The target is a bacterial EVE domain-containing protein: MGVEFHRSLFHDYTCAPSDNALLQERVMAYWLVKCEPHECSFDELRTRPNSTGYWRGVRNYQARNSIRDVMSKGDLAFFYHSNCDEPGIAGIVTIAAAGYPDPSQFDKKDKYYDEKSTEQEPRWYSFDVKWKKKLKTYVNLADLKSNKKLTEMKAVQKGQRLSIQPVTEKEWKEVCKMAEA

The starting minibinder was: MDILEIIAEILGEIAVILYKILRAIEKRYKDDPEIRKILEIAFKIVMILLAIVFEMDEEVYRRRRDRDRDRDRDR

A model of the two together, with the target as the first chain:
């Protein structure tokens, strides 16, 4: 129980004009996570317990491998509203937990049930996100598509189906810049 | 057999292995500023590789979907 009072927790936040200038020793990874706003909007996420939500039902092996082996607590992600009237990036979340078995694979009543999964060798993995910051300007899909510096960020553009995507540091910075404009 | 799919799987596995190795180096050499500079570059490269793998996986999906549409249309 004494872990959370540890000096590193006291060390960081109160100073945070935070320039956060990469004061931390861990190199940051960036993601984009998609959610249909009628299931959970970015504003609704803030109202949930601990402002935390979880992703279940990821069934693509590349996405699963990233959740299991790469995504880490403390990483940052854009929260993207998908399949709605105004798709776009509403804000930023932190990865609160990652790489744990997706419980839906074991529940026979769940649409994501997988009879081939076992508790000893789970096939599918989940992660949690925590609400962090609403963007000053909502960055809609049309603006993302028109930005020539984001042409490689095709994952949020035409035909994209995966609910999680890696985001390069260059793309991250550019989207954040758009949100301040 | 889809060559693009095989390449994407291999590159994805390589990216994960590299990521884990870089994290181990980061933990072991946390007090070495020169190694940290190298790690910052290396992690960026790994994340770019993952982004490429995701794009390749999406292209494989698109090719399968388009093939299915053509088959249905030709009927």
């Amino acid at each position: 129980m004494g872990v959370e009072f540890h000096r590193s927790l006291f060390h960081d936040y109160t100073c945070a004009p935070s320039d956060n200038a990469l004061l931390q020793e861990r190199v940051m990874a960036y993601w984009l996570v998609k959610c249909e706003p009628h299931e959970c909007s970015f504003d609704e996420l803030r109202t949930r317990p601990n402002s935390t939500g979880y992703w279940r039902g990821v069934r693509n092996y590349q996405a699963r491998n990233s959740i299991r082996d790469v995504m880490s607590k403390g990483d940052l992600a854009f929260f993207y509203h998908s399949n709605c009237d105004e798709p776009g990036i509403a804000g930023i979340v932190t990865i609160a937990a990652a790489g744990y078995p997706d419980p839906s694979q074991f529940d026979k009543k769940d649409k994501y049930y997988d009879e081939k999964s076992t508790e000893q060798e789970p096939r599918w993995y989940s992660f949690d996100v925590k609400w962090k910051k609403k963007l000053k300007t909502y960055v809609n899909l049309a603006d993302l598509k028109s930005n020539k510096k984001l042409t490689e960020m095709k994952a949020v553009q035409k035909g994209q189906r995966l609910s999680i995507q890696p985001v390069t540091e260059k793309e991250w910075k550019e989207v954040c810049k758009m949100a301040e404009a | 057999m889809d060559i693009l799919e095989i390449i994407a799987e291999i590159l994805g596995e390589i990216a994960v292995i590299l990521y884990k190795i870089l994290r181990a180096i980061e933990k072991r050499y946390k007090d070495d500023p020169e190694i940290r500079k190298i790690l910052e570059i290396a992690f960026k490269i790994v994340m770019i590789l993952l982004a490429i793998v995701f794009e390749m996986d999406e292209e494989v999906y698109r090719r399968r979907r388009d093939r299915d549409r053509d088959r249905d249309r030709d009927r």

All structures and binding effects described here were computed by a model, not measured in a lab.

## Step 1: V16I+Y61Q

Per the model, V16I+Y61Q probably boosted affinity for the target. On binder helix 1, valine had touched only target D69, while the slightly larger isoleucine also reached N65. On helix 2, glutamine gave up the tyrosine's packing against target R161 and only grazed N60. Isoleucine's extra reach may explain the gain, though neither mutation was tested alone. This design became the parent.

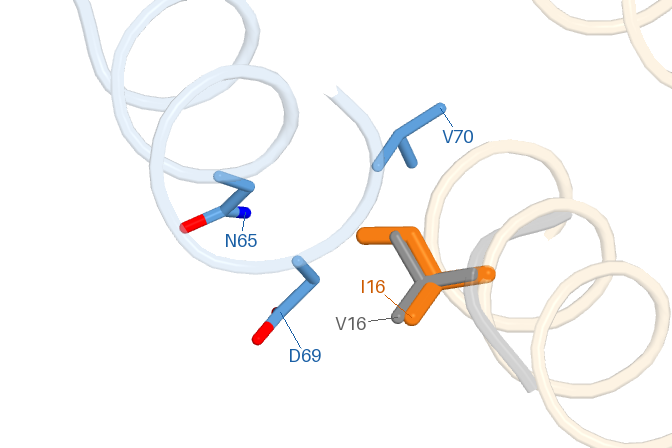
V16I near target N65, D69 and V70, with the old side chain gray, the new one orange and target residues blue. Only one of the repeated predictions is pictured each time, with dashes for its possible hydrogen bonds; some don't hold up in repeat predictions, and the text doesn't count them.

## Step 2: D57A+E58D

The prediction flagged D57A+E58D as making little difference to affinity. On helix 2, alanine lost the hydrogen bond to target N60 but stayed against Q62. The shorter acid at 58 kept target Q160, added L162 and bonded to the backbone of R161, while binder F54 lost its contact with target L162. Gains and losses may have cancelled, and the parent stayed.

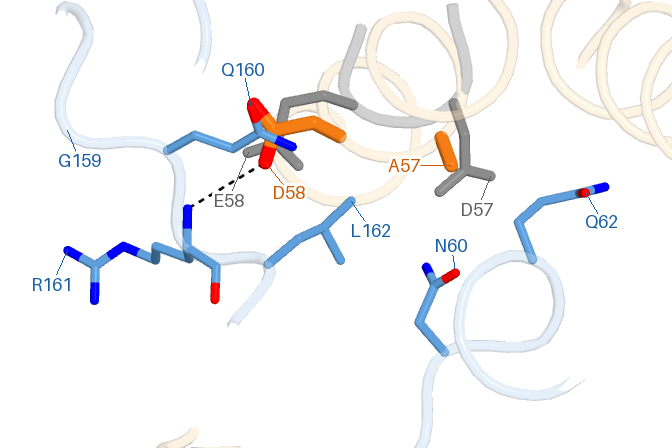
D57A+E58D beside target N60, Q62, Q160, R161 and L162.

## Step 3: E26A+F54V

The predicted outcome of E26A+F54V was a large loss of binding. Binder E26 had rested against target R26 and bonded to the backbone of V27. Binder F54 had nestled among target Q62, A63, S66, L162, I164, Q165 and P166. The model could not place the variant reliably. Valine may be too small for that pocket, but the loss of binder E26 could also matter. Both mutations were dropped.

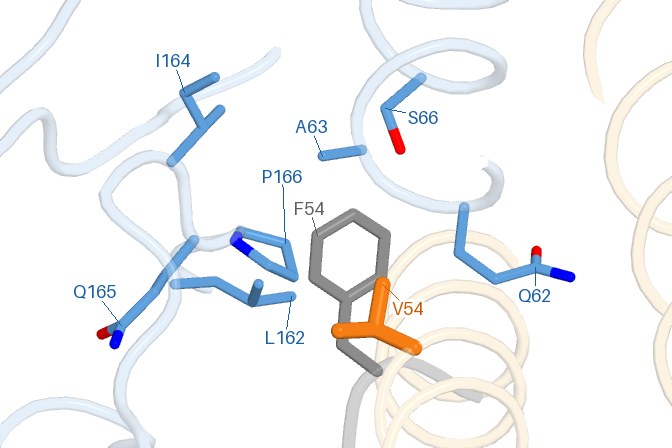
F54V among target Q62, A63, S66, L162, I164, Q165 and P166.

## Step 4: R23W+R36V

R23W+R36V appeared to impair predicted binding severely. Both arginines had hydrogen-bonded to the backbone of a target loop, binder R23 at V27 and binder R36 at E25. Valine's side chain cannot make such a bond, and tryptophan lacks arginine's flexible reach. No dependable pose emerged, so this explanation remains an inference. The parent was kept.

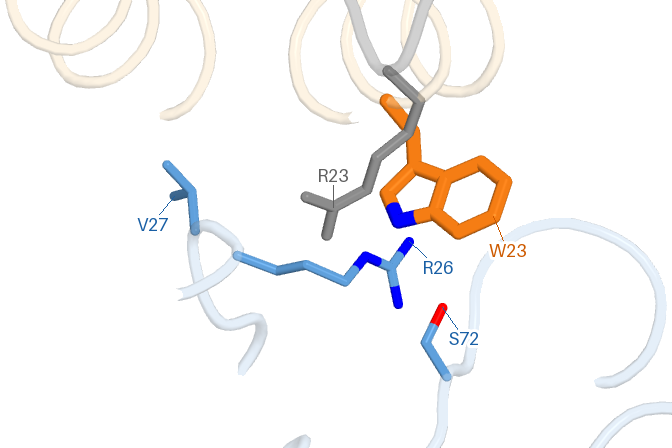
R23W overlaid on the parent's pose, near target R26, V27 and S72.

## Step 5: K20Y+L50F

When introduced into this binder, K20Y+L50F sharply weakened predicted binding. Binder K20 had formed a salt bridge with target D69, and binder L50 had sat on the hydrophobic patch of target W31, V70 and P166. Tyrosine removed the charge, and phenylalanine may have crowded the patch, but the modelled complex was too uncertain to tell. Neither mutation was retained.

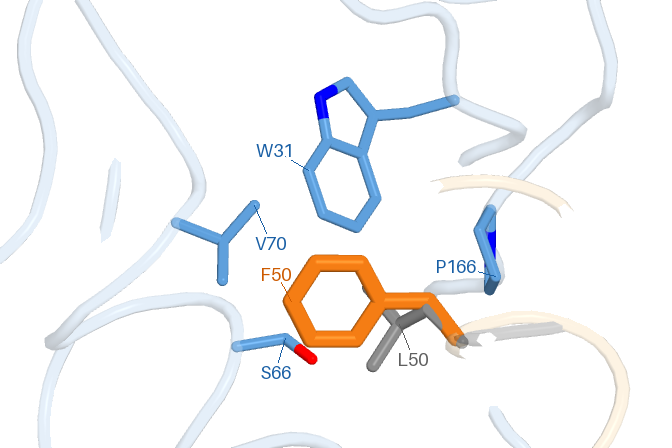
L50F overlaid on the parent's pose, near target W31, S66, V70 and P166.

## Step 6: F54Y+D57N

Per the model, F54Y+D57N probably lowered affinity a great deal. Tyrosine gained a hydrogen bond to target S66 but lost contact with A63 and I164. Asparagine bonded to target Q62 instead of N60, and helix 1 shed contacts too. Since alanine had been tolerated at 57, the likelier cause was a hydroxyl that unseated the ring at 54. The parent stayed.

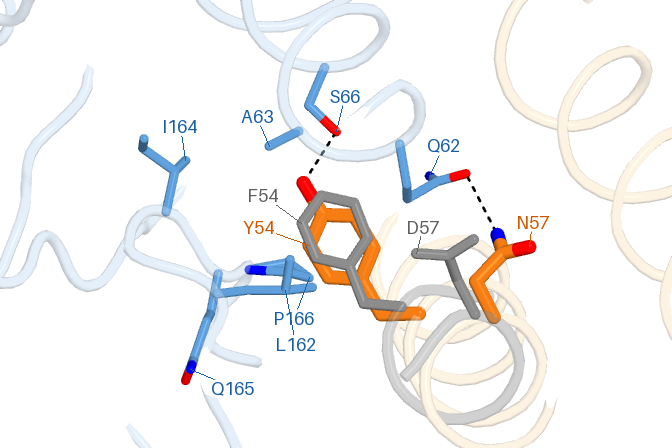
F54Y+D57N with target Q62, A63, S66, I164 and P166.

## Step 7: E58Q+R65N

E58Q+R65N registered as roughly neutral for predicted affinity. Glutamine kept target Q160, adding L162 and a bond to the backbone of R161. Removing binder R65 relieved a like-charge pairing with target R161, but the pose shifted and binder R69 moved close instead. One repulsion may simply have replaced another, and the pair was not kept.

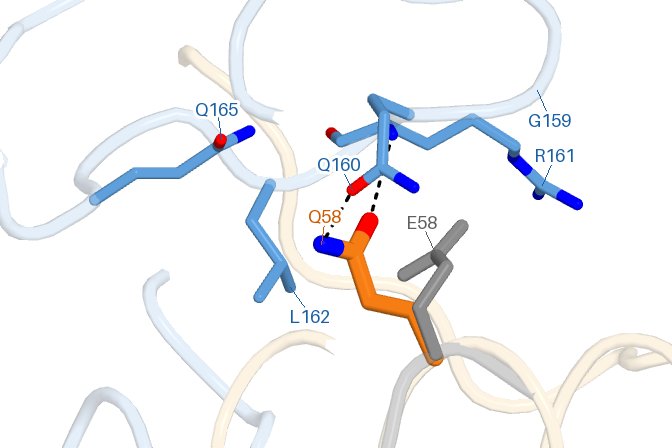
E58Q beside target G159, Q160, R161, L162 and Q165.

## Step 8: L50Y+F54R

The computed result of L50Y+F54R was a steep drop in binding. Both original side chains had packed around target P166. Now the binder sat elsewhere, with its tyrosine against target Y100 and P103 and its arginine in a salt bridge with target D102. The more polar pair probably suited the original hydrophobic surface poorly, and it was discarded despite its new contacts.

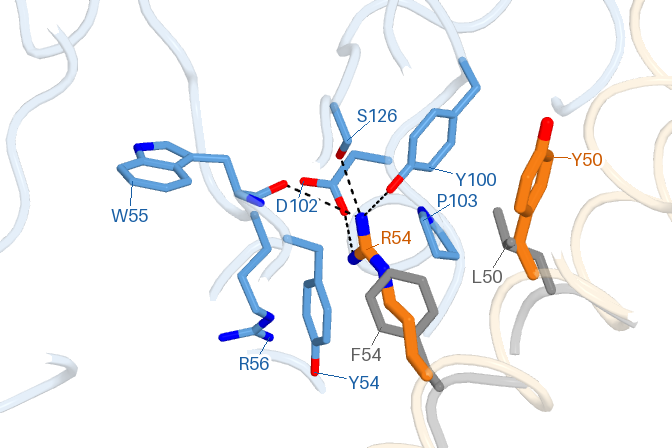
L50Y+F54R near target Y54, R56, Y100, D102 and P103, with the old binder overlaid on the new pose.

## Step 9: G12H+R23K

G12H+R23K appeared to damage modelled binding badly. Binder G12 had only brushed target Q62, whereas histidine, in a different pose, bonded to target Y100 and D128. Lysine preserved the charge at 23 but not the hold on target R26 and V27, ending up loosely beside Q120. Either helix 1 mutation could have driven the move, and both were dropped.

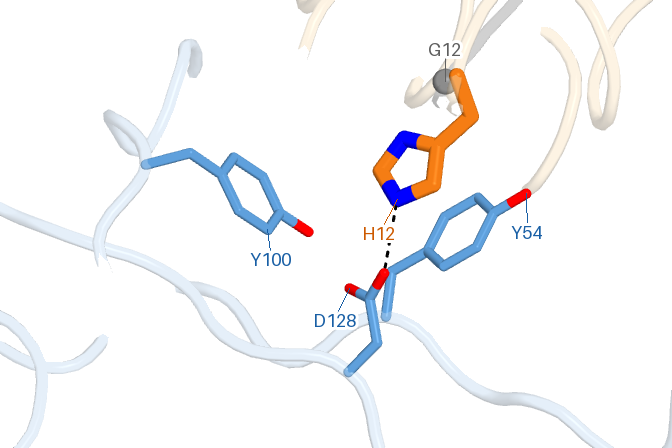
G12H near target Y54, Y100 and D128, with the old binder overlaid on the new pose.

## Step 10: F43R+K44H

Once placed in helix 2, F43R+K44H greatly impaired predicted binding. Arginine still touched target V27, and histidine still touched target E169, though without the salt bridge. Binder R23 also lost its grip on target R26 and V27. Replacing a hydrophobic ring with another positive charge may have disturbed that corner of the interface. The parent stayed.

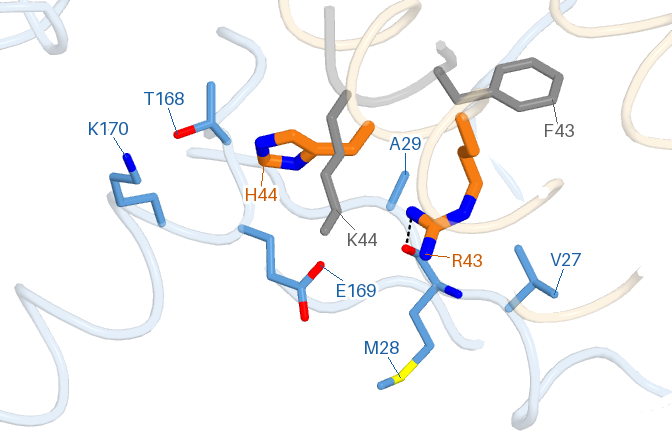
F43R+K44H facing target V27, M28, A29 and E169.

## Step 11: A8M+A51G

Per the model, A8M+A51G probably raised affinity. On helix 1, methionine packed against target Q62, replacing a hydrogen bond from the alanine's backbone. On helix 2, alanine had skimmed target P166, and glycine lay lightly against both P166 and K154. Binder E58 also picked up target G159. Added packing at 8, extra room at 51 or both may have helped. This became the parent.

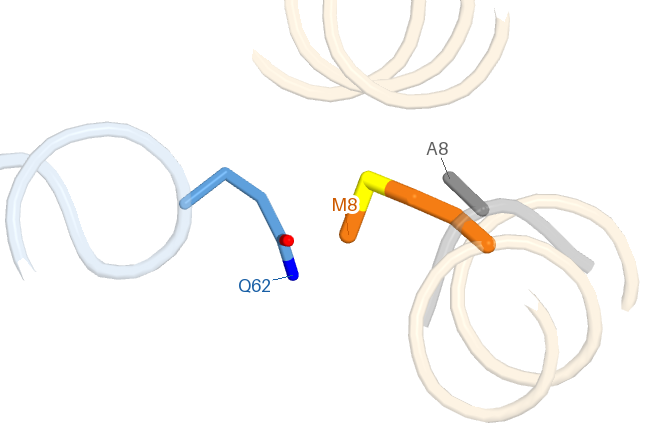
A8M next to target Q62.

## Step 12: G12M+Y19T

The prediction flagged G12M+Y19T as a possible affinity gain. Methionine reached from helix 1 to target N65, where glycine had no side chain to offer. Threonine surrendered the tyrosine's hydrogen bonds to target S72 and the V70 backbone, and binder K20 lost its salt bridge to target D69. Meanwhile, binder E40, M47 and L50 gained packing on target V27, P166 and V70, respectively. A snugger fit may have outweighed the lost polar bonds. Both mutations joined the parent.

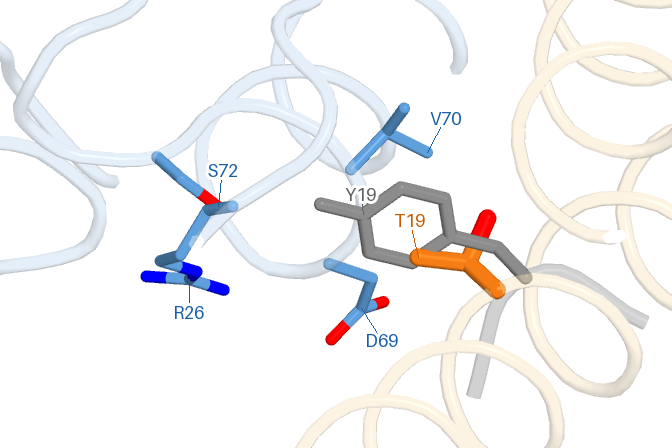
Y19T near target R26, D69, V70 and S72.

## Step 13: F54W+E55D

The modelled outcome of F54W+E55D was essentially no change in binding. Tryptophan kept the phenylalanine's contacts, added target A63, S66 and I164, and bonded to the I164 backbone. Aspartate retained both the salt bridge to target K154 and the like-charge neighbor E152, adding a bond to Q160. Binder I16 lost target N65, but the contacts do not clearly explain why so many additions brought no gain. The parent was unchanged.

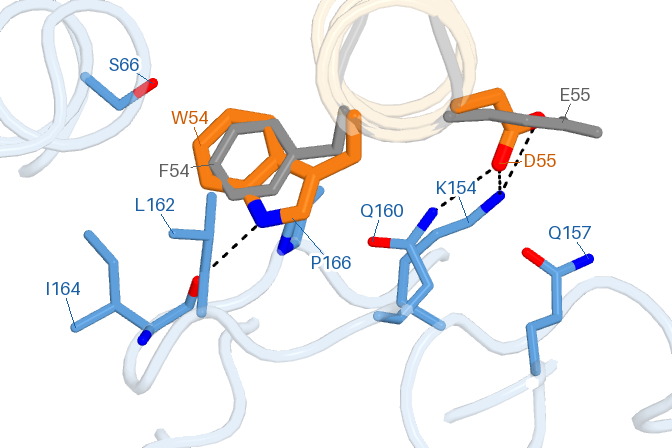
F54W+E55D among target S66, K154, Q160, I164 and P166.

## Step 14: R23E+G51W

R23E+G51W appeared to cut predicted binding drastically. An acid might seem a good partner for target R26, yet glutamate lost that contact and the bond to the V27 backbone. Binder G51 had bonded through its backbone to target K154, whereas tryptophan pressed against target E152, K154 and T168 in a shifted pose. Either the lost anchor or the added bulk could be responsible. Neither mutation was kept.

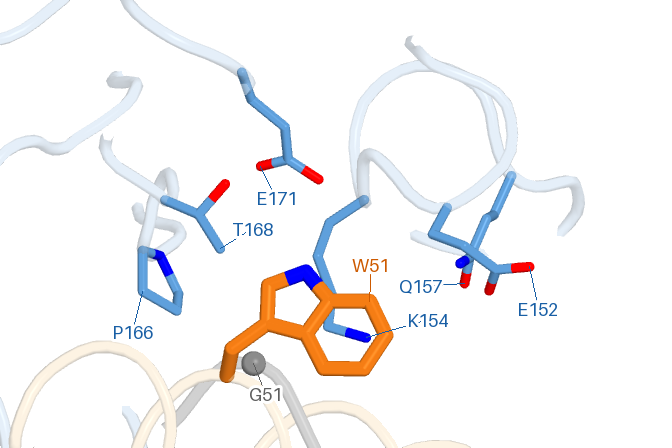
G51W beside target E152, K154, P166 and T168.

## Step 15: K44H+E58S

When introduced into the parent, K44H+E58S left predicted binding about the same. Histidine gave up the salt bridge to target E169, while serine traded packing on target G159 for a bond to its backbone. That salt bridge therefore looked dispensable, which points toward F43R as the problem in step 10, although the parents differed. The pair was not carried forward.

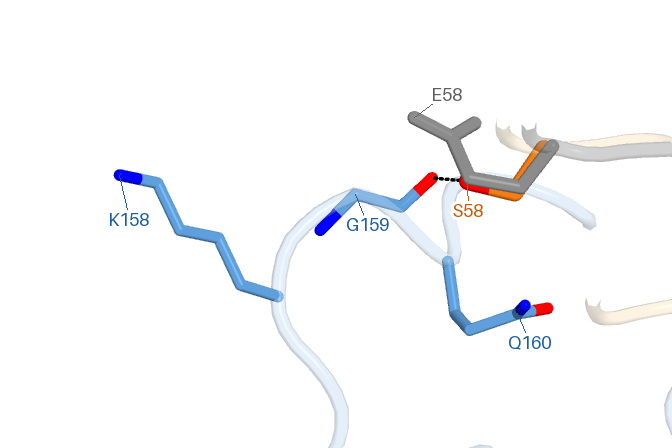
E58S next to target K158, G159 and Q160.

## The final design

The best design came from step 12 and carried A8M+G12M+V16I+Y19T+A51G+Y61Q. Its predicted binding was far better than that of the start, and the model was confident in its interface.

Its sequence was: MDILEIIMEILMEIAIILTKILRAIEKRYKDDPEIRKILEIAFKIVMILLGIVFEMDEEVQRRRRDRDRDRDRDR

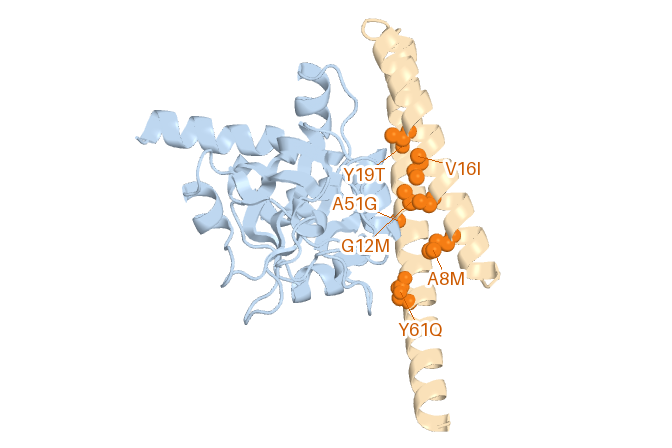
The final complex, with the target pale blue, the binder pale orange and side chains that differ from the start as orange spheres.

## What this target wants

Because mutations came in pairs, the preferences of single positions are inferences. The predictions favor a hydrophobic center on helix 2, with binder M47 and L50 over target W31 and P166, and phenylalanine or tryptophan at binder position 54, between target Q62, L162 and P166. They also favor a very small residue at 51. Along helix 1, they favor methionine at 8 and 12 and isoleucine at 16, lying against target Q62, N65 and D69.

At the target's R26 and V27, the predictions favor keeping binder R23 and E26 for their hydrogen bonds to the target backbone, and binder F43 for hydrophobic packing. Every variant that replaced binder R23 fared far worse, even with lysine. By contrast, the polar contacts of binder positions 19, 20, 44 and 57 could be given up in at least one pairing, and position 58 accepted several polar residues.

The changes to avoid, judging by predicted binding, are valine, tyrosine or arginine at binder position 54, aromatic rings at 50 or 51, arginine at 43 and possibly histidine at 12.